The starting design is an antibody Fv modelled against an (S)-ureidoglycine aminohydrolase cupin domain-containing protein. Its CDR-H3 lies across the target's strands, with CDR-H2 and the light-chain loops gripping nearby.

Target: MTTPNFLSVDTDSVEPEAGAPAPDRLISGDPKFRTWNVEERDGGLYAGIWESTPGKWRIVYDEWEFCHILSGVSVISEDGGEARTVRAGDSFVLRPGFKGSWEVLETTRKEYVIKL

Starting design: VH: EVQLLESGGGLVQPGGSLRLSCAASGFTFSSYGMSWVRQAPGKGLEWVSSISPGSVRIYYADSVKGRFTISRDNSKNTLYLQMNSLRAEDTAVYYCARHKYHEIVPLLGFDVWGQGTTVTVSS VL: QAVLTQPASLSASPGASASLTCTLRSGLNVGDFSIYWYQQKPGSPPQYLLRYESDSNKQQGSGVPSRFSGSKDASANAGILLISGLQSEDEADYYCMILRPNSYVFGGGTKLTVL

Backbone model:
Amino acid sequence: MTTPNFLSVDTDSVEPEAGAPAPDRLISGDPKFRTWNVEERDGGLYAGIWESTPGKWRIVYDEWEFCHILSGVSVISEDGGEARTVRAGDSFVLRPGFKGSWEVLETTRKEYVIKL
Amino acid sequence: EVQLLESGGGLVQPGGSLRLSCAASGFTFSSYGMSWVRQAPGKGLEWVSSISPGSVRIYYADSVKGRFTISRDNSKNTLYLQMNSLRAEDTAVYYCARHKYHEIVPLLGFDVWGQGTTVTVSS
Amino acid sequence: QAVLTQPASLSASPGASASLTCTLRSGLNVGDFSIYWYQQKPGSPPQYLLRYESDSNKQQGSGVPSRFSGSKDASANAGILLISGLQSEDEADYYCMILRPNSYVFGGGTKLTVL
Repeated sequence: MTTPNFLSVDTDSVEPEAGAPAPDRLISGDPKFRTWNVEERDGGLYAGIWESTPGKWRIVYDEWEFCHILSGVSVISEDGGEARTVRAGDSFVLRPGFKGSWEVLETTRKEYVIKL
Repeated sequence: EVQLLESGGGLVQPGGSLRLSCAASGFTFSSYGMSWVRQAPGKGLEWVSSISPGSVRIYYADSVKGRFTISRDNSKNTLYLQMNSLRAEDTAVYYCARHKYHEIVPLLGFDVWGQGTTVTVSS
Repeated sequence: QAVLTQPASLSASPGASASLTCTLRSGLNVGDFSIYWYQQKPGSPPQYLLRYESDSNKQQGSGVPSRFSGSKDASANAGILLISGLQSEDEADYYCMILRPNSYVFGGGTKLTVL
């Protein structure tokens, strides 16, 4: 099956997967996730949109991820390091080995590219 | 402690049906993608089917499409595999496997395996 | 042509090193893939060892000793599991696996004998 050479990354083309932090990672609140995984390619390449309601949970990254914040306010904290507030328009990378927390202060939506 | 316990295997004739179950404990089942992986006697591992935490994404190996149906009941912490139109080549140990947790991409590699349940398809 | 090819067997002495290869078929480039490795001892289910994409993108399984490591040989189009300081308990079957869109592919497995 041949696919088009152009793919819009949006929330209209796929059904979202609902989720939440595993309980042993949850720090506070009751955050709820929605994920629109729009593209998956050979080599473990994923692109899509993710959203979480307010809450805080522990993150341990075993993968490389590019993030671009579309809306909301979150705080990313690294163990033994600094906390960083991210807002709409901010872009950053989380590398394998990152350990810390993600706190959603205002419902946050991001675009992502994950390379496994 | 994380545990996956398969059941429902047995001896069945070609063309028959079986339903496998995998009881999960020690983790929040509804947060994880799940799979079935099988191993024929003396052979290697073969992926069979995967299901995402909310059952939005369901995938099958070509060898079982149209004959097998994966499902889950998150309220019962149980994964299922309905196997219809069984063939001799479906004879294997069937493992329940848990995908590595990920907030965004639920169907990465497998990090926990059950002990397996044996399915024998023979006349 | 099989997607992943592993040699059926390999022997090595205690204390030595073993390199287990996982070759991708023509048309796939090992440089693009994370290679997952699993260990299976007789009578037991598989256990996750590690994932290797590159030196900057890899992950060791929980409790897996550092003498297990991953690498790639681009010229051979192969992923490699290196086991150094071989112990008798390392005698097992070893499987590689890659993720493909909507599927998971295992190699045929390598039986490692330590003698």

Binder residues carry H: or L: for the heavy or light chain and are numbered sequentially along each; target residues have no prefix. H:I104, H:V105 and H:L108 cover a hydrophobic surface formed by Y46, W50, Y112, I114 and L116. Around it lie acidic residues: E17 meets H:S52, D62 and E63 pair with H:K100, and D42 pairs with L:R100.

Every structure here is predicted, and every effect on binding is computed from those structures rather than measured.

## Mutant 1

What is the effect of H:S31W, H:V56Y, H:Y101M and L:F33K on binding?

Result: Negative, with a large predicted loss. The mutant cannot be placed reliably on the target, so its contacts are unknown. The changes remove aromatic rings that lay against A22 and R25 (H:Y101) and D42 and G43 (L:F33), and add bulk near A22 and E15. Any of them could be responsible. The starting design remains the running best.

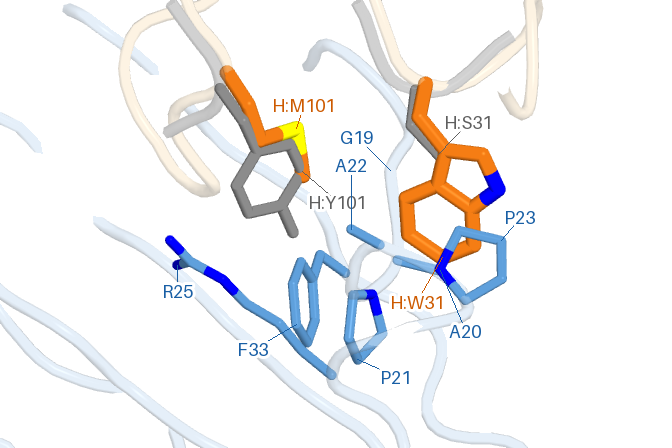
H:S31W and H:Y101M near target A22, P23 and R25, with old side chains gray, new ones orange and target residues blue. Throughout, dashed lines are the polar contacts of just the one model drawn; only those that persist from model to model count as bonds in the text.

## Mutant 2

What verdict would you give H:P106Y, L:N29S, L:E53Q and L:P101T?

Result: Favourable; predicted binding goes up. L:P101 simply rested against R41 and D42, whereas threonine hydrogen-bonds to both the backbone and side chain of D42. Unlike proline, it offers a hydroxyl and a backbone NH, which may explain the gain, though no change is isolated. H:Y106 grazes E17, L:S29 stays off the target, and L:Q53 gives up the salt bridge to K115. Elsewhere, H:Y59 gains a hydrogen bond to E40. All four changes carry forward.

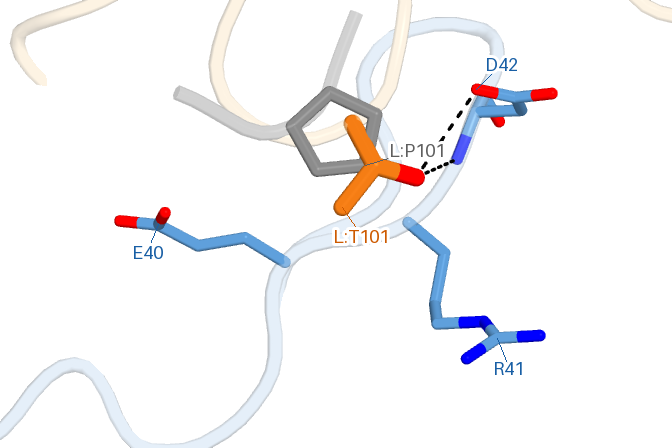
L:P101T beside target E40, R41 and D42.

## Mutant 3

Is H:S52T likely to strengthen binding?

Result: Yes, the prediction is stronger binding. Threonine keeps serine's hydrogen bond to E17 and also presses against that residue. Its extra methyl group probably improves the fit while preserving the hydroxyl. The change joins the running best.

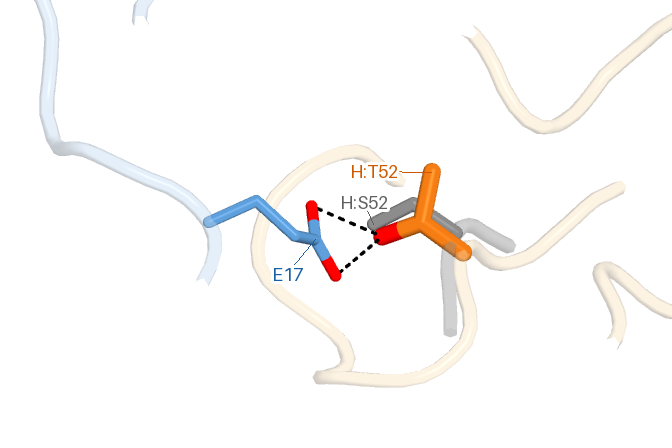
H:S52T beside target E17.

## Mutant 4

Should the L:L99Y mutant bind worse than the running best?

Result: Yes, it is predicted to bind far worse. Tyrosine keeps the backbone hydrogen bond to G43, adds one to E40 and touches G44, while L:Q53 loses contact with L116. These contacts do not explain so large a drop. Perhaps the site accommodates an aliphatic side chain more easily than one bearing a polar group. Leucine stays.

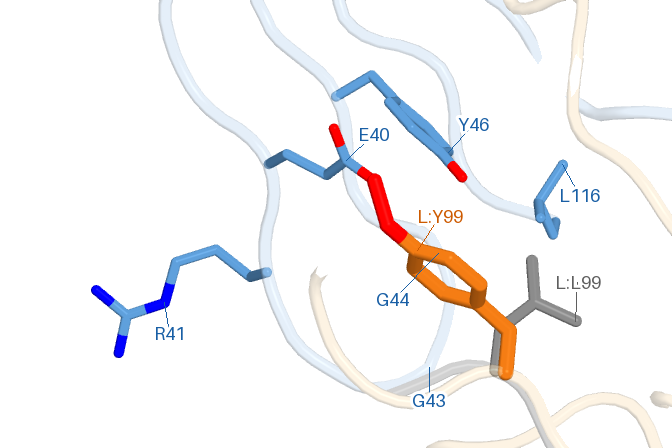
L:L99Y among target E40, G43, G44 and L116.

## Mutant 5

Do H:I104H, L:L99H and L:N102R hurt binding?

Result: Yes, they hurt predicted binding. H:I104 sat against W50, Y112 and I114; histidine leaves I114 and hydrogen-bonds to E65 and K110. L:H99 adds a hydrogen bond to Y46, and L:R102, like the asparagine before it, only brushes E40. The new bonds may not repay the cost of stripping water from the histidines. None of the changes is kept.

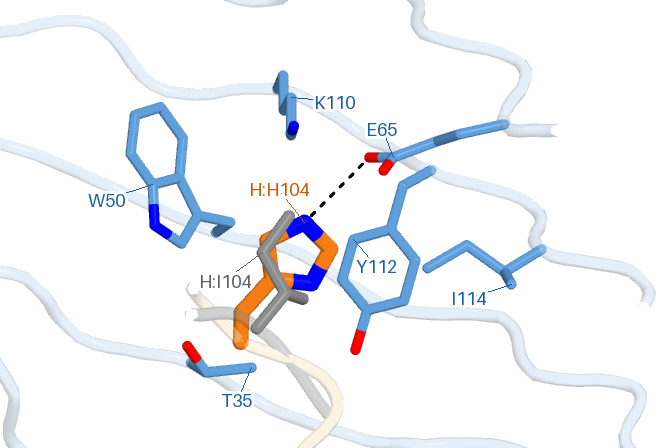
H:I104H among target W50, E65, K110, Y112 and I114.

## Mutant 6

Would you expect H:S31G, H:R57S and H:Y106R to loosen the binder's hold?

Result: Yes, the modelled hold loosens greatly. Glycine gives up contact with A22, serine loses the H:R57 salt bridge to E40 and its contact with N37, and H:R106 only skims E17, where tyrosine lay against it. The bond from H:Y59 to E40 also goes. These losses probably add up, and the running best stands.

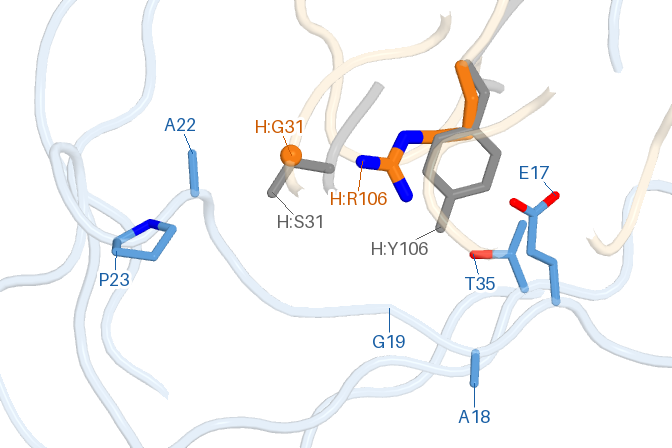
H:Y106R and H:S31G near target E17, G19 and A22.

## Mutant 7

What does L:R100Y do to binding?

Result: Negative, and the predicted loss is large. Tyrosine still touches D42 but cannot replace arginine's salt bridge, and neighbouring L:T101 loses hydrogen bonds to D42 as well. Since this change comes alone, it suggests that the positive charge helps anchor CDR-L3 on this acidic loop. Arginine stays.

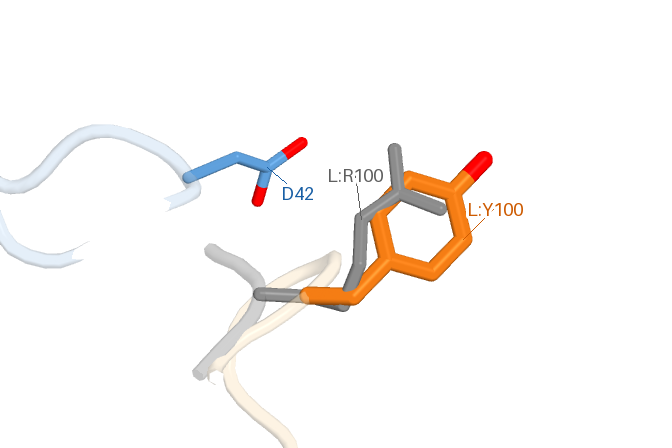
L:R100Y beside target D42.

## Mutant 8

What is your verdict on L:Q53G?

Result: Neutral; predicted binding is about flat. Glycine abandons glutamine's contact with L116, while L:N57 gains a hydrogen bond to the L116 backbone and H:H102 settles against E63. Either the glutamine contributes little or these adjustments compensate. The running best keeps L:Q53.

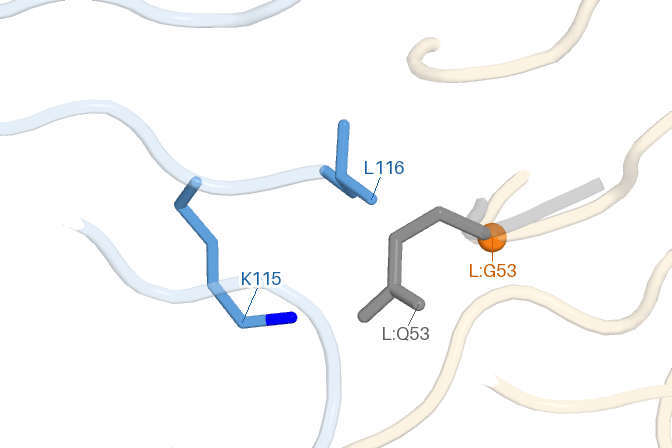
L:Q53G near target K115 and L116.

## Mutant 9

Is H:Y101V likely to make binding stronger?

Result: No, it is predicted to weaken it. Tyrosine lay against A22 and R25 and hydrogen-bonded to the A22 backbone. Valine, shorter and without a hydroxyl, hardly reaches A22. H:H102 gains a hydrogen bond to E63, and H:E103 trades its bond to W57 for a salt bridge with R25, apparently without making up the loss. Tyrosine stays.

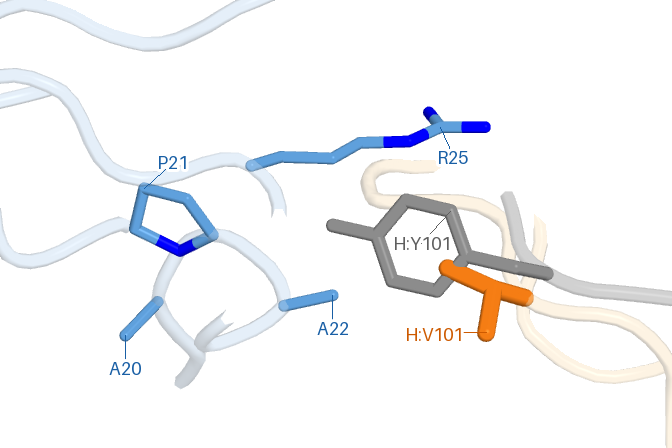
H:Y101V near target A22 and R25.

## Mutant 10

Should a mutant with H:T28S, H:G54S and L:D32G bind worse than the running best?

Result: No, it is expected to bind better. H:S54 keeps its backbone hydrogen bond to E17 and adds one through its hydroxyl. H:S28 still touches P23, and L:G32 preserves the backbone bond to K115. Elsewhere, H:V56, H:E103 and H:V105 gain packing against P16, W57 and Y112, respectively. The added bond to E17 is a plausible contributor, but the credit belongs to the group. All three carry forward.

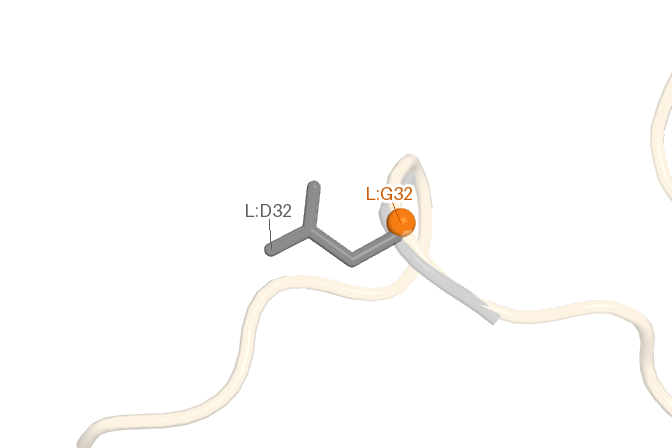
L:D32G, with no target residue close enough to be drawn.

## Mutant 11

Does binding suffer with H:S28T, H:K100T and L:T101P?

Result: Yes, predicted binding falls. H:T28 touches P23 as serine did, but H:T100 loses lysine's salt bridges to D62 and E63. Restoring L:P101 replaces the hydrogen bonds to D42 with simple packing. Losing polar contacts at both acidic patches is the likely cause, though their shares cannot be separated. The running best is unchanged.

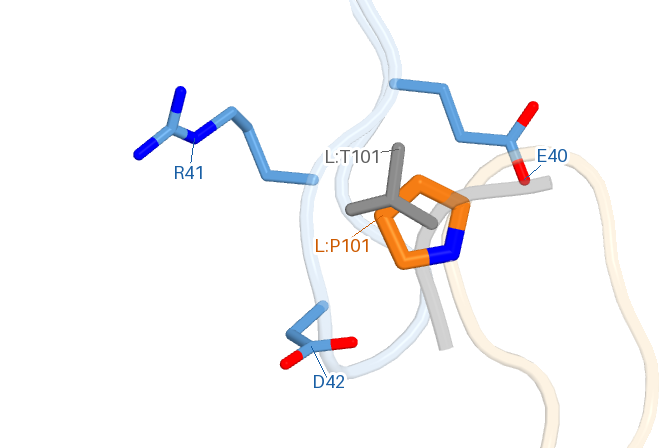
L:T101P beside target E40, R41 and D42.

## Mutant 12

Would you expect a looser hold from H:T52R, L:R51H and L:L99N?

Result: Yes, the computed hold is far looser. H:R52 forms salt bridges with E17 and E40, yet H:S54 loses its backbone bond to E17 and H:V56 leaves E15 and P16, as though the long arginine displaces its neighbours. L:H51 drops the hydrogen bond to the D62 backbone, and L:N99 exchanges packing against L116 for a bond to Y46. Nothing carries forward.

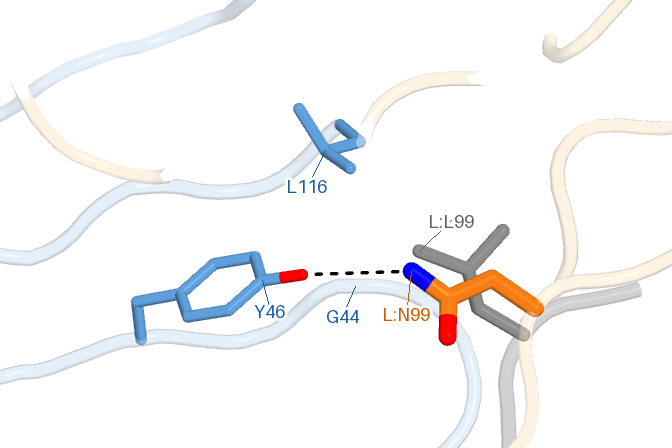
L:L99N among target G44, Y46 and L116.

## Mutant 13

Which word describes the effect of H:T52V, H:Y101N, H:Y106A and L:F33D?

Result: Negative, by a wide predicted margin. H:V52 lacks threonine's hydroxyl, and both it and H:A106 lose E17, as do the hydrogen bonds from H:S54. H:N101 bonds to R25 but gives up A22. L:D33 loses phenylalanine's packing and brings a negative charge toward D42, which may repel it. The damage appears widely shared, and the running best stands.

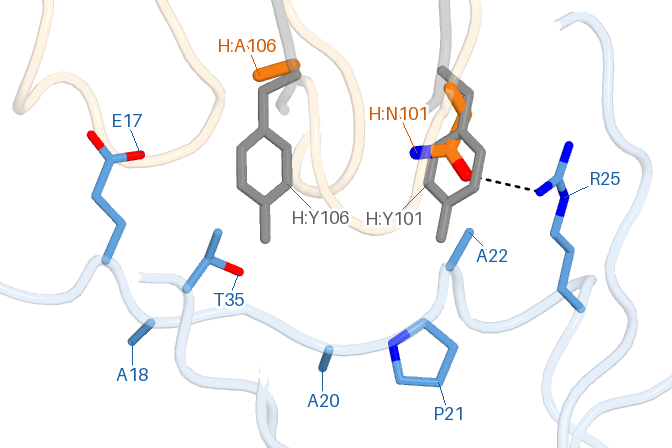
H:Y101N and H:Y106A near target E17, A22 and R25.

## Mutant 14

How would you judge H:V56I, H:K100P, L:Q53F and L:T101I?

Result: Unfavourable; predicted binding drops sharply. H:P100 forfeits the salt bridges to D62 and E63 and may distort CDR-H3, since H:Y101 also loses its bond to A22. L:I101 keeps a backbone bond to D42 but not those made by threonine's hydroxyl. H:I56 loses P16, and L:F53 lies against K115 instead of L116. These hydrophobic replacements seem unable to repay the lost polar contacts, and none is kept.

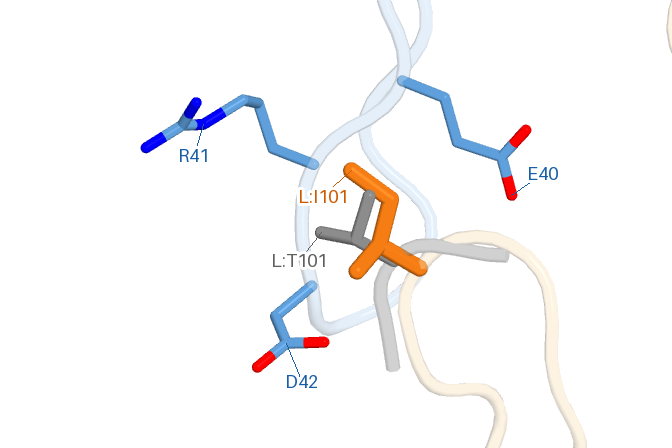
L:T101I beside target E40, R41 and D42.

## Mutant 15

Are H:S28I, H:V56R and L:S34M likely to strengthen binding?

Result: No, they are predicted to weaken it. H:I28 still meets P23. H:R56 touches E15 and E17 without forming a salt bridge, and loses valine's contact with P16. L:M34 stays against L116 but lacks serine's hydrogen bond to its backbone. Either loss could contribute, and the changes are dropped.

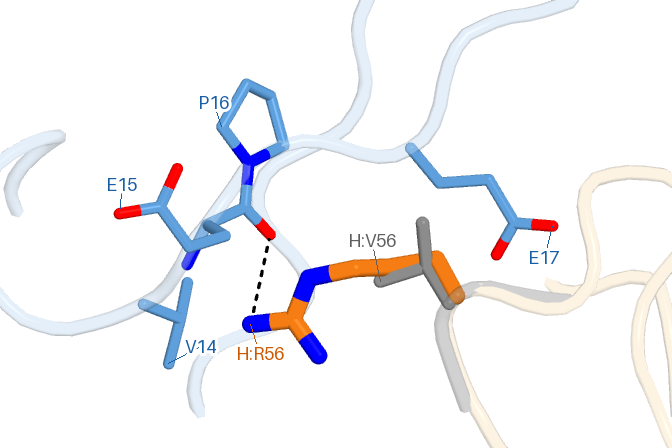
H:V56R beside target E15, P16 and E17.

## What the target wants

The best design overall is mutant 10, with a confidently modelled interface and far better predicted binding than the start. It carries H:T28S, H:S52T, H:G54S, H:P106Y, L:N29S, L:D32G, L:E53Q and L:P101T.

Final design: VH: EVQLLESGGGLVQPGGSLRLSCAASGFSFSSYGMSWVRQAPGKGLEWVSSITPSSVRIYYADSVKGRFTISRDNSKNTLYLQMNSLRAEDTAVYYCARHKYHEIVYLLGFDVWGQGTTVTVSS VL: QAVLTQPASLSASPGASASLTCTLRSGLSVGGFSIYWYQQKPGSPPQYLLRYQSDSNKQQGSGVPSRFSGSKDASANAGILLISGLQSEDEADYYCMILRTNSYVFGGGTKLTVL

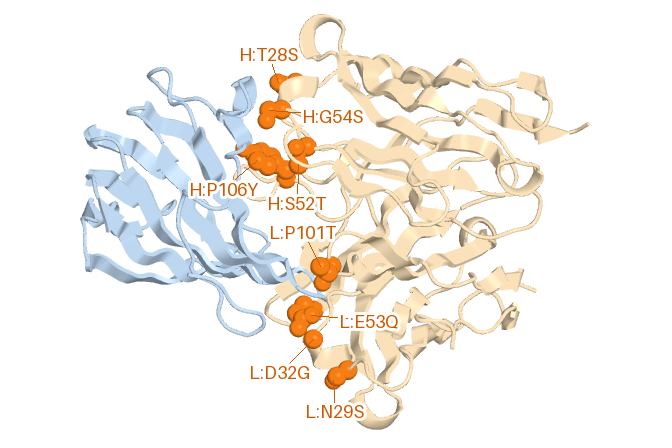
The final complex, with the target pale blue, the binder pale orange and side chains that differ from the start as orange spheres.

The predictions favour a nonpolar centre: H:I104, H:V105 and H:L108 over the surface around Y46, W50 and Y112, with L:L99 beside L116. At the rim they favour small hydroxyl side chains (H:T52 and H:S54 at E17, L:T101 at D42, L:S34 at the L116 backbone) and well-placed positive charges (L:R100 at D42, H:K100 at D62 and E63). H:Y101 supplies the reach and hydroxyl to engage A22, while the side chain of L:Q53 appears dispensable.

The evidence is most direct for H:T52, H:Y101, L:L99 and L:R100, each tested by a single change; the other preferences rest on grouped changes or modelled contacts. The predictions argue against removing those positive charges, shortening H:Y101, crowding CDR-H2 with long side chains, or putting polar groups in place of the central aliphatic residues, even when they make new hydrogen bonds.